# Design review: a nanobody against acylphosphatase

The target is acylphosphatase from Chloroflexus aurantiacus.

Target sequence: MDLVRAHVFISGRVQGVSFRAYTRDRAREAQVKGWVRNLSDGRVEAVFEGTRPAVQKLISWCYSGPSQAQVERVEVHWEEPTGKEGIFTIVW

Starting nanobody, numbered sequentially along the chain: EVQLVESGGGLVQPGRSLTLSCAASGFTVSDYIMGWYRQAPGKQRELVAAIYDGGTYPIDSVRGRFTISRDNAKNSIYLQMNSLRPEDTALYYCARMGLSLSSTDGEMYWGQGTQVTVSS

Folding the sequences together gives this model.
Amino acid sequence: MDLVRAHVFISGRVQGVSFRAYTRDRAREAQVKGWVRNLSDGRVEAVFEGTRPAVQKLISWCYSGPSQAQVERVEVHWEEPTGKEGIFTIVW
Amino acid sequence: EVQLVESGGGLVQPGRSLTLSCAASGFTVSDYIMGWYRQAPGKQRELVAAIYDGGTYPIDSVRGRFTISRDNAKNSIYLQMNSLRPEDTALYYCARMGLSLSSTDGEMYWGQGTQVTVSS
């Protein structure tokens, strides 16, 4: 089973709408490792590391986000998996 | 050049079905996360369903009624819409979202949209 890693940047009305908390909860439900944070330029940044179906499902959710979010752009950068990410957390 | 051409919209009564089609050119649909979005009057554009390698993601409001699918031989995606409701009235867009397994530029591409109107 292949491990994949996605480095994701989410643009739009994505801060102040609980995006990070929903992402953490969804990632933990899917057993996806990594982290999520707000960037000072208004974007949300995340790293997802897990099975390909789980990571792709989580990325697909990121295009929708929480009900109050307005996602305008999702940049996905596929990277070599590290195998070193812990339980999904919010970082600052 | 990337093109997405939607078709299949129309005026239908509540409870009826429609199938939307999206023909893609300039790229291979199986290389990307693809989706359908809709924009109702006075509302923001919202994701309806996405398809990716290994599965689909319909949003909660359409789960069990709408099914996204892909035909790689025709380089097309579809949205089967069953049990249509007036709140499903919107302009429906096909979208190329992001690459499935390689580096992406993050840019989304949209078609022109096909109108679905659910009214008695």
């Amino acid at each position: 089973m292949d491990l994949v890693r996605a480095h994701v940047f989410i643009s739009g009305r994505v801060q102040g709408v609980s995006f990070r908390a929903y992402t953490r909860d969804r990632a933990r439900e899917a057993q996806v490792k990594g982290w999520v944070r707000n960037l000072s330029d208004g974007r949300v940044e995340a790293v997802f590391e897990g099975t390909r179906p789980a990571v792709q499902k989580l990325i697909s959710w990121c295009y929708s986000g929480p009900s109050q979010a307005q996602v305008e752009r999702v940049e996905v950068h596929w990277e070599e998996p590290t195998g070193k990410e812990g339980i999904f957390t919010i970082v600052w | 050049e990337v093109q997405l051409v939607e078709s299949g919209g129309g005026l239908v009564q509540p409870g009826r079905s429609l199938t939307l089609s999206c023909a893609a050119s300039g790229f291979t649909v199986s290389d990307y996360i693809m989706g359908w979005y809709r924009q109702a009057p006075g509302k923001q554009r919202e994701l309806v369903a996405a398809i990716y390698d290994g599965g689909t993601y319909p949003i909660d409001s359409v789960r069990g009624r709408f099914t996204i699918s892909r035909d790689n031989a025709k380089n097309s995606i579809y949205l089967q819409m069953n049990s249509l409701r007036p709140e499903d009235t919107a302009l429906y867009y096909c979208a190329r979202m992001g690459l499935s397994l390689s580096s992406t530029d993050g840019e989304m591409y949209w078609g022109q949209g096909t109108q679905v109107t659910v009214s008695s």

All structures and binding outcomes here are computed predictions, not laboratory measurements.

## S103I/T104W

According to the prediction, the S103I/T104W candidate binds worse than the starting design, which remains the incumbent. Both substitutions put larger hydrophobic side chains in place of small hydroxyl-bearing ones in CDR3. Neither design has a reliable placement on the target, so contacts cannot explain the difference.

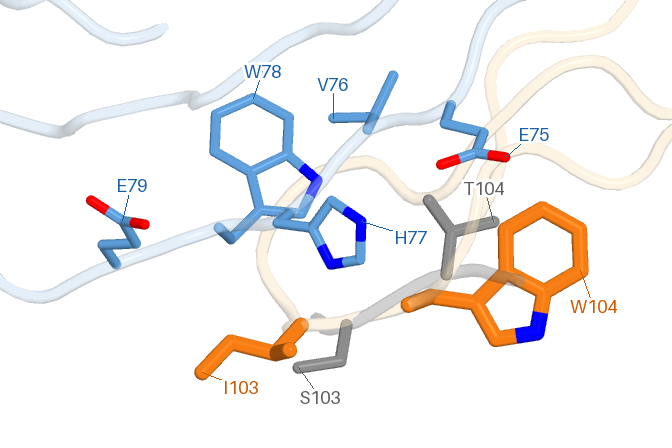
S103I and T104W near target V76, H77 and W78, with old side chains in gray, new ones in orange and target residues in blue. These views use one predicted model apiece and draw its polar contacts as dashes; the discussion ignores those that don't recur across predictions.

## Y52L/L101D/T104P

The Y52L/L101D/T104P candidate loses predicted affinity. CDR2 gives up an aromatic ring, while CDR3 takes on a negative charge and a backbone-restricting proline. The binding mode stays unresolved, and no single substitution can be blamed.

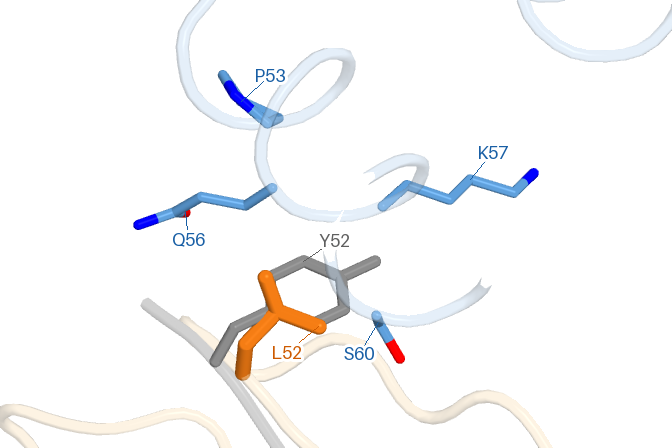
Y52L beside target P53, Q56, K57 and S60.

## D53Q/M97V

For D53Q/M97V, the computed verdict is a setback. Glutamine removes a negative charge from CDR2, and valine replaces a flexible CDR3 methionine with a short, branched side chain. The docking is too uncertain to say whether either meets the target.

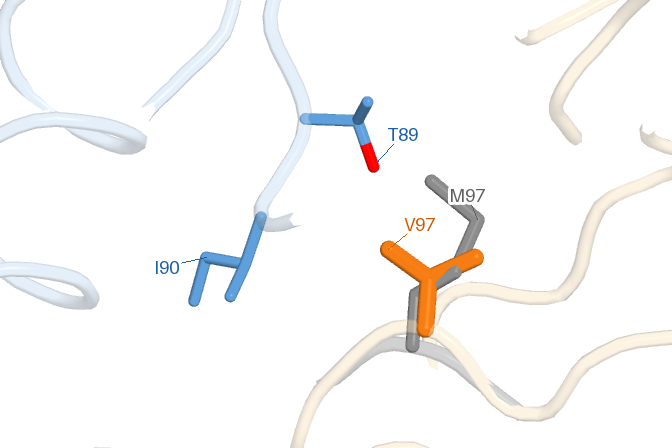
M97V near target T89 and I90, with the old binder laid onto the new pose.

## Y52L/E107Y

The Y52L/E107Y candidate is predicted to be a weaker binder than the incumbent. It removes a tyrosine from CDR2 and puts one in place of a CDR3 acid, but no dependable interface emerges to account for the loss.

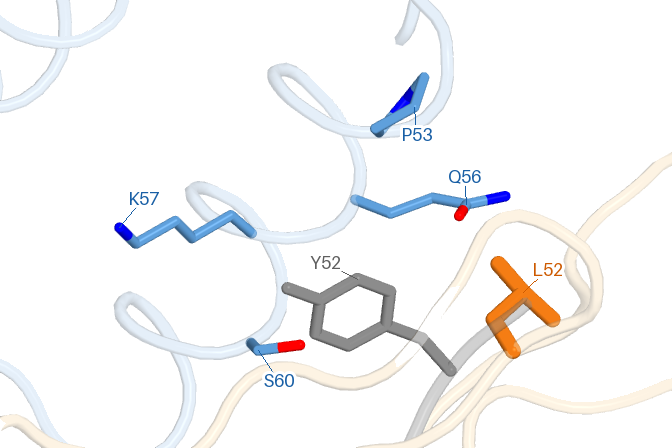
Y52L with target P53, Q56, K57 and S60.

## Y52R/S100L

With Y52R/S100L, the complex is expected to form less readily. Arginine brings a positive charge to CDR2, and leucine adds hydrophobic bulk to CDR3. The nanobody still has no settled position, leaving the cause open.

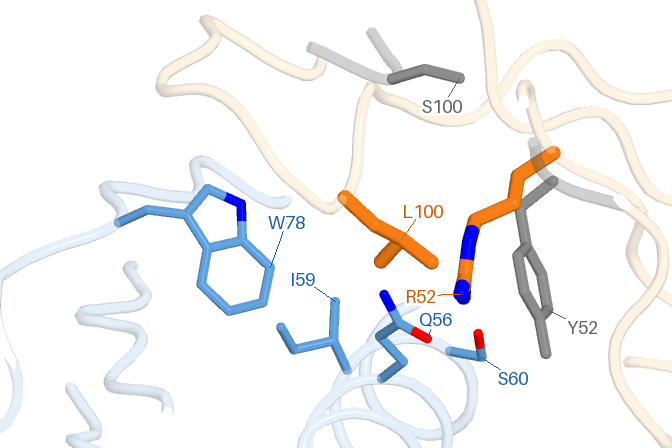
Y52R and S100L near target Q56, I59, S60 and W78, with the old binder superposed on the new pose.

## D53E/L101I

Candidate D53E/L101I roughly matches the incumbent in modelled affinity and is not carried forward. Both substitutions are conservative, keeping an acid in CDR2 and an aliphatic side chain in CDR3. That may be why little changes, though neither design offers trustworthy contacts to check.

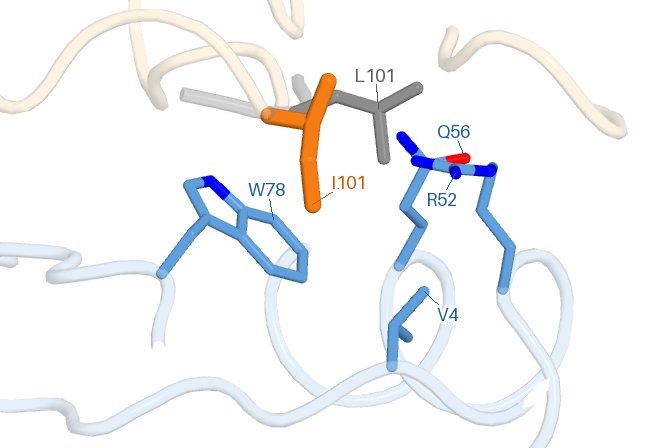
L101I near target V4, R52, Q56 and W78.

## Y52R/L101Q/G106S

The prediction has Y52R/L101Q/G106S binding worse than the incumbent. CDR2 gains a charge, while CDR3 becomes more polar and loses a flexible glycine. With the orientation still in doubt, there is no structural explanation.

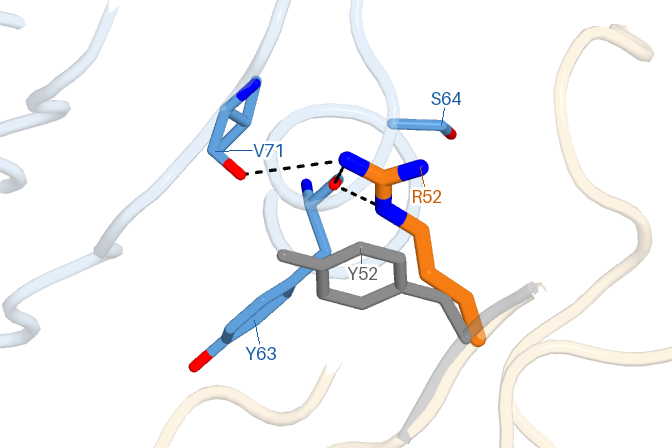
Y52R near target Y63, S64 and V71, with the old binder overlaid on the new pose.

## I33A/T104I/E107D

The I33A/T104I/E107D candidate gives up computed affinity. It trims a hydrophobic side chain in CDR1, adds one in CDR3 and shortens a CDR3 acid. None of these positions has a well-defined target partner before or after.

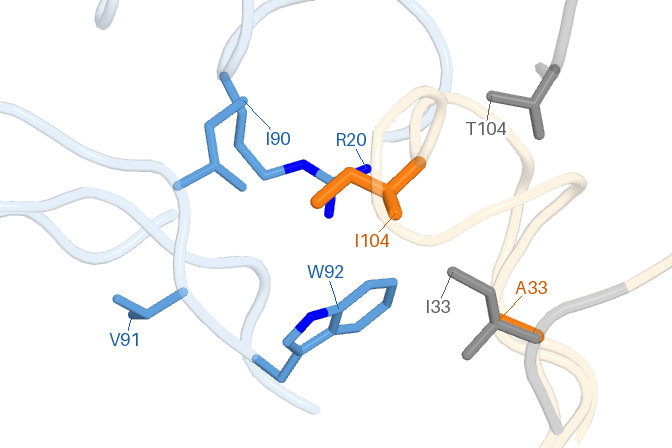
T104I and I33A with target R20, I90, V91 and W92, the old binder laid onto the new pose.

## Y52L/L101A

The predicted result for Y52L/L101A is a step backward. Side chains shrink in both CDR2 and CDR3, and the placement remains uncertain. Leucine at binder position 52 has now appeared in three weaker-scoring candidates, but never alone, so its own effect is unknown.

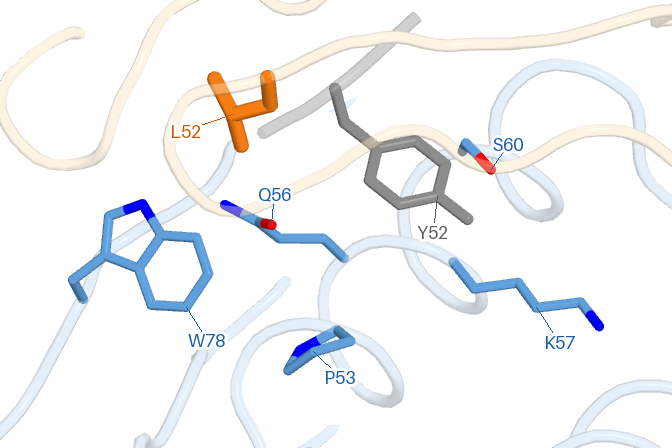
Y52L beside target P53, Q56, K57, S60 and W78.

## S102V/S103I/M108Y

The S102V/S103I/M108Y candidate is modelled as a weaker binder than the incumbent, which is still the starting design. Adjacent CDR3 serines become branched and hydrophobic, and a methionine becomes aromatic. The added bulk yields no credible binding mode to interpret.

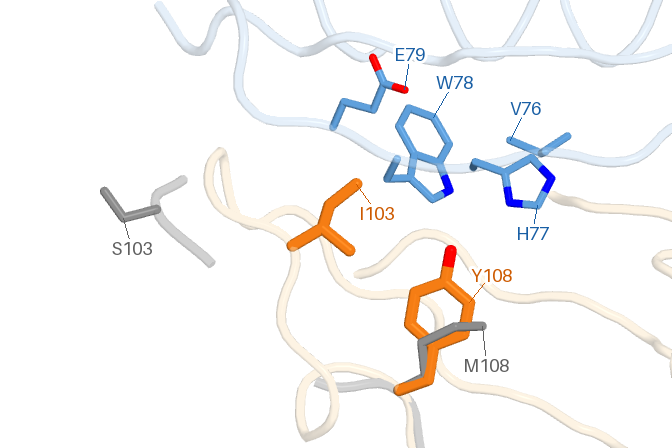
M108Y and S103I with target V76 through E79, the old binder superposed on the new pose.

## I33L/Y52M/T104G

With I33L/Y52M/T104G, the complex is predicted to form far more readily, and this candidate becomes the incumbent. The previously unsettled nanobody now has a defined interface. Its L33 in CDR1 rests against target S60 and Y63, and its M52 in CDR2 lies against target Q56, all helical positions. In CDR3, G104 makes a main-chain to main-chain hydrogen bond with V76 on a target strand.

Glycine plausibly lets the loop approach that strand in a shape that larger residues resist, while leucine and methionine supply adaptable packing against the helix. The substitutions arrive together, however, so the credit cannot be divided.

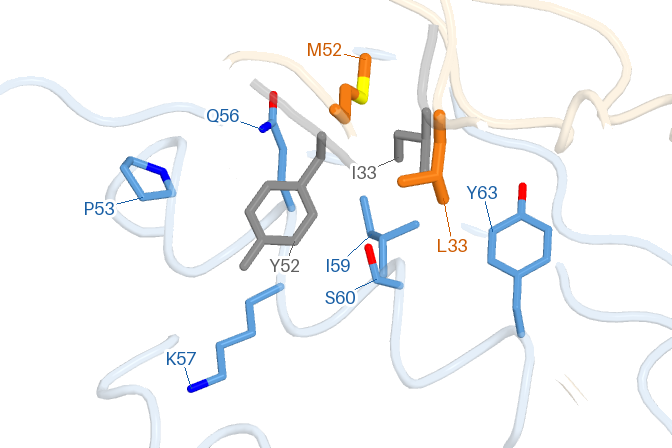
Y52M and I33L among target Q56, K57, I59, S60 and Y63.

## M52W/P58D/S103G

Candidate M52W/P58D/S103G falls far below the incumbent in predicted affinity. In CDR2, W52 keeps methionine's contact with target Q56, adds a hydrogen bond to it and reaches target K57 and S60. Binder position 58 has no consistent partner in either form. In CDR3, S103 had hydrogen-bonded to the backbone of target W78, which G103 only grazes.

Elsewhere, binder Y57 trades target K57 for W61, and binder L47 meets target Y63 and S64. The large indole may shift how the nanobody sits, but the contacts do not clearly explain so steep a loss.

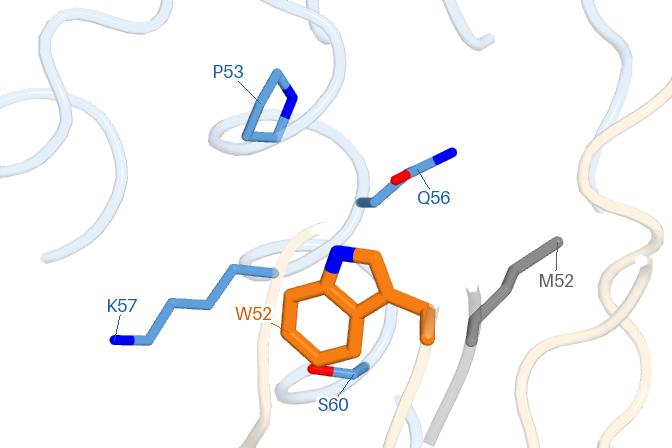
M52W beside target P53, Q56, K57 and S60.

## L99T/S103G

According to the prediction, L99T/S103G binds better than the incumbent, and both CDR3 substitutions are carried forward. Binder L99 lay against target I59, V76 and W78, with its backbone hydrogen-bonded to target Y63. T99 loses the W78 contact, keeps the rest and adds a side-chain hydrogen bond to Y63. Binder G103 gives up serine's bond to the target W78 backbone and merely brushes V76 and W78.

Threonine may suit this spot because it offers a hydroxyl to the tyrosine and a methyl to the hydrophobic neighbours. S103G also belonged to the preceding candidate, which shows why a substitution should not be judged from one combination.

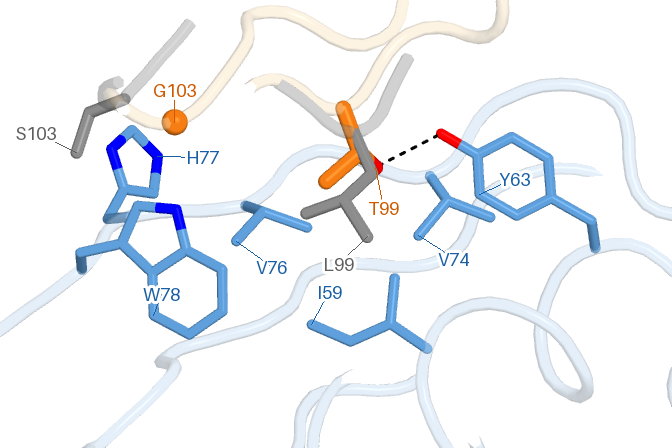
L99T and S103G with target I59, Y63, V76 and W78.

## G98F/G106Y

The G98F/G106Y candidate loses a great deal of predicted affinity. In the incumbent's CDR3, G98 hydrogen-bonds through its backbone to target Y63, and G106 skims target R73, V74 and E75. With aromatic rings at both positions, the defined binding mode disappears. One or both sites probably need the small size or backbone freedom of glycine.

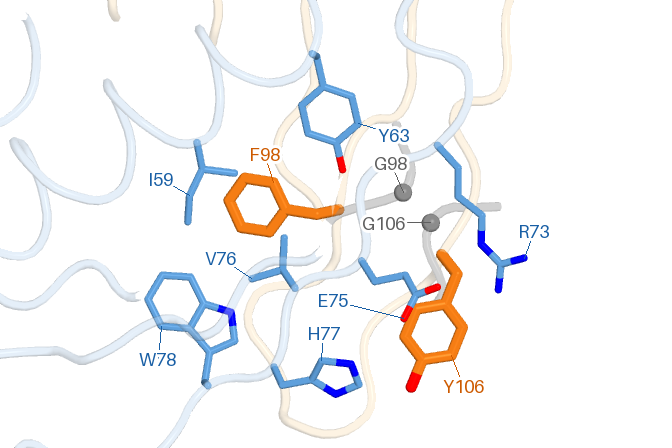
G98F and G106Y with target Y63, R73, E75 and V76.

## P58D/L101I

For P58D/L101I, the computed verdict is an improvement, giving a new incumbent. Neither proline nor aspartate at CDR2 position 58 holds a steady target contact. In CDR3, L101 lightly touched target Q56 and W78, whereas I101 brushes only W78.

The larger changes lie elsewhere. Target Q56 gains a hydrogen bond from the backbone of binder G54 and loses one from binder D53. Binder Y57 leaves target Q56 and gains W61, while binder T99 loses target I59. The W61 contact appears in both P58D candidates, suggesting that replacing proline lets CDR2 resettle, although neither candidate isolates that effect.

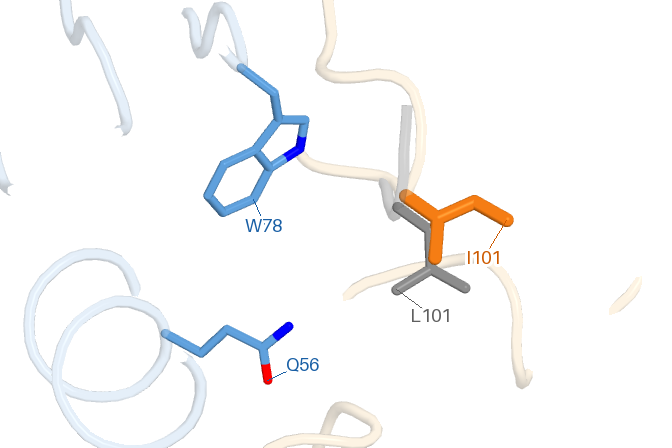
L101I near target Q56 and W78.

## T99I/G103A

The T99I/G103A candidate is predicted to be a far weaker binder than the incumbent. In CDR3, I99 still sits against target V76 but loses both the side-chain and backbone hydrogen bonds that T99 made to target Y63. Binder A103 touches target V76 and W78 as faintly as glycine did.

The lost bonds are the likeliest cause. Leucine at binder position 99 had kept the backbone bond without a hydroxyl, so isoleucine's shape or alanine's constraint on the loop may also matter.

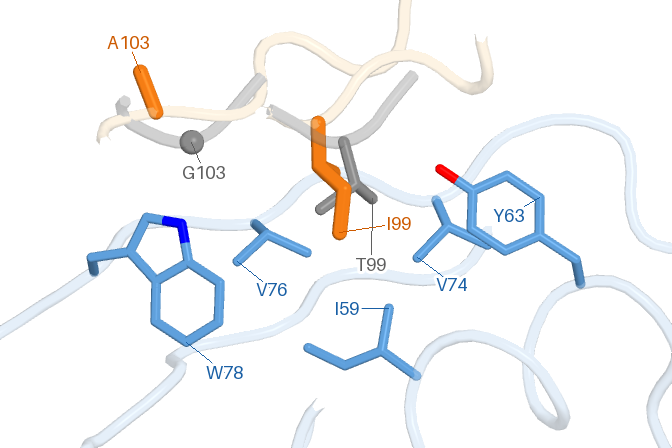
T99I and G103A with target I59, Y63, V76 and W78.

## S100Y/I101M/G104A

With S100Y/I101M/G104A, the complex is expected to form far less readily. The incumbent's CDR3 uses the backbones of S100 and G104 to hydrogen-bond with target W78 and V76 respectively, while its I101 is peripheral. The candidate can no longer be placed reliably. Tyrosine's bulk or alanine's methyl may keep the loop from lying along the strand, though a role for methionine cannot be excluded.

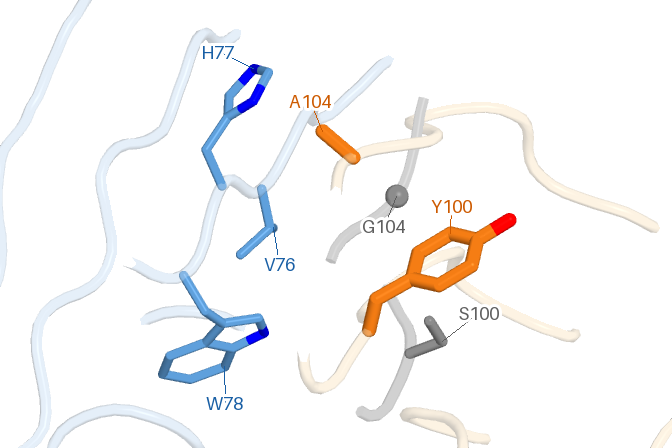
S100Y and G104A beside target V76, H77 and W78.

## A50T/Y57F/G98I

Candidate A50T/Y57F/G98I has sharply lower modelled affinity than the incumbent. In CDR2, T50 turns alanine's faint touch on target S60 into packing and a hydrogen bond, and F57 keeps tyrosine's contacts with target K57, S60 and W61. Binder L47 also gains target S64.

The losses are in CDR3. I98 contacts target V76 but lacks glycine's backbone bond to target Y63, and neighbouring binder T99 loses its hold on both Y63 and V76. This points to bulk at position 98 displacing the loop, an inference consistent with G98F/G106Y.

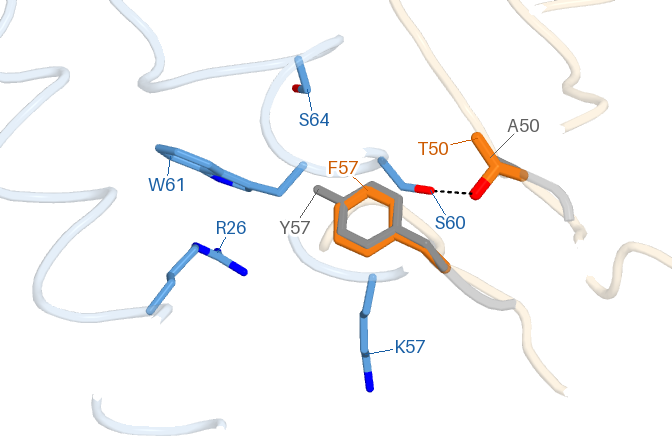
Y57F and A50T among target R26, K57, S60, W61 and S64.

## The design with I33L/Y52M/P58D/L99T/L101I/S103G/T104G

The best design overall combines I33L/Y52M/T104G, L99T/S103G and P58D/L101I. It is predicted to bind far better than the start, with a confidently modelled interface.

Final sequence: EVQLVESGGGLVQPGRSLTLSCAASGFTVSDYLMGWYRQAPGKQRELVAAIMDGGTYDIDSVRGRFTISRDNAKNSIYLQMNSLRPEDTALYYCARMGTSISGGDGEMYWGQGTQVTVSS

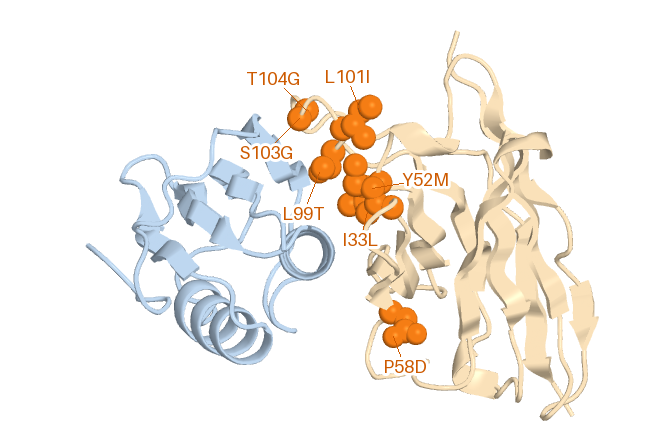
The whole final complex, with the target pale blue, the binder pale orange and side chains that differ from the start as orange spheres.

The predictions favor a binder that surrounds target Y63 and follows the nearby strand with its CDR3 backbone. Hydrophobic binder residues L33, M97 and M108 pack against Y63, while G98 and T99 hydrogen-bond to it. Threonine is the preferred residue among those tried at 99, combining polar bonding with contact on target V76. Along the strand, the backbones of binder S100, G104 and D105 bond to target W78, V76 and R73 respectively.

On the helix, the favored arrangement has a flexible methionine at binder 52 and the G54 backbone against target Q56, with an aromatic ring at binder 57 across target K57, S60 and W61. Binder framework residue Q44 adds an untested contact with target Q70. Binder D58, I101 and G103 make little or no direct contact, so any benefit is probably indirect.

The predictions argue against enlarging binder glycines 98, 104 and 106, and against isoleucine at 99 or tryptophan at 52, although each warning rests on combined substitutions. Added bulk can gain contacts while losing predicted affinity, so the priority is a compact CDR3 that keeps its hydrogen bonds to target Y63 and the strand.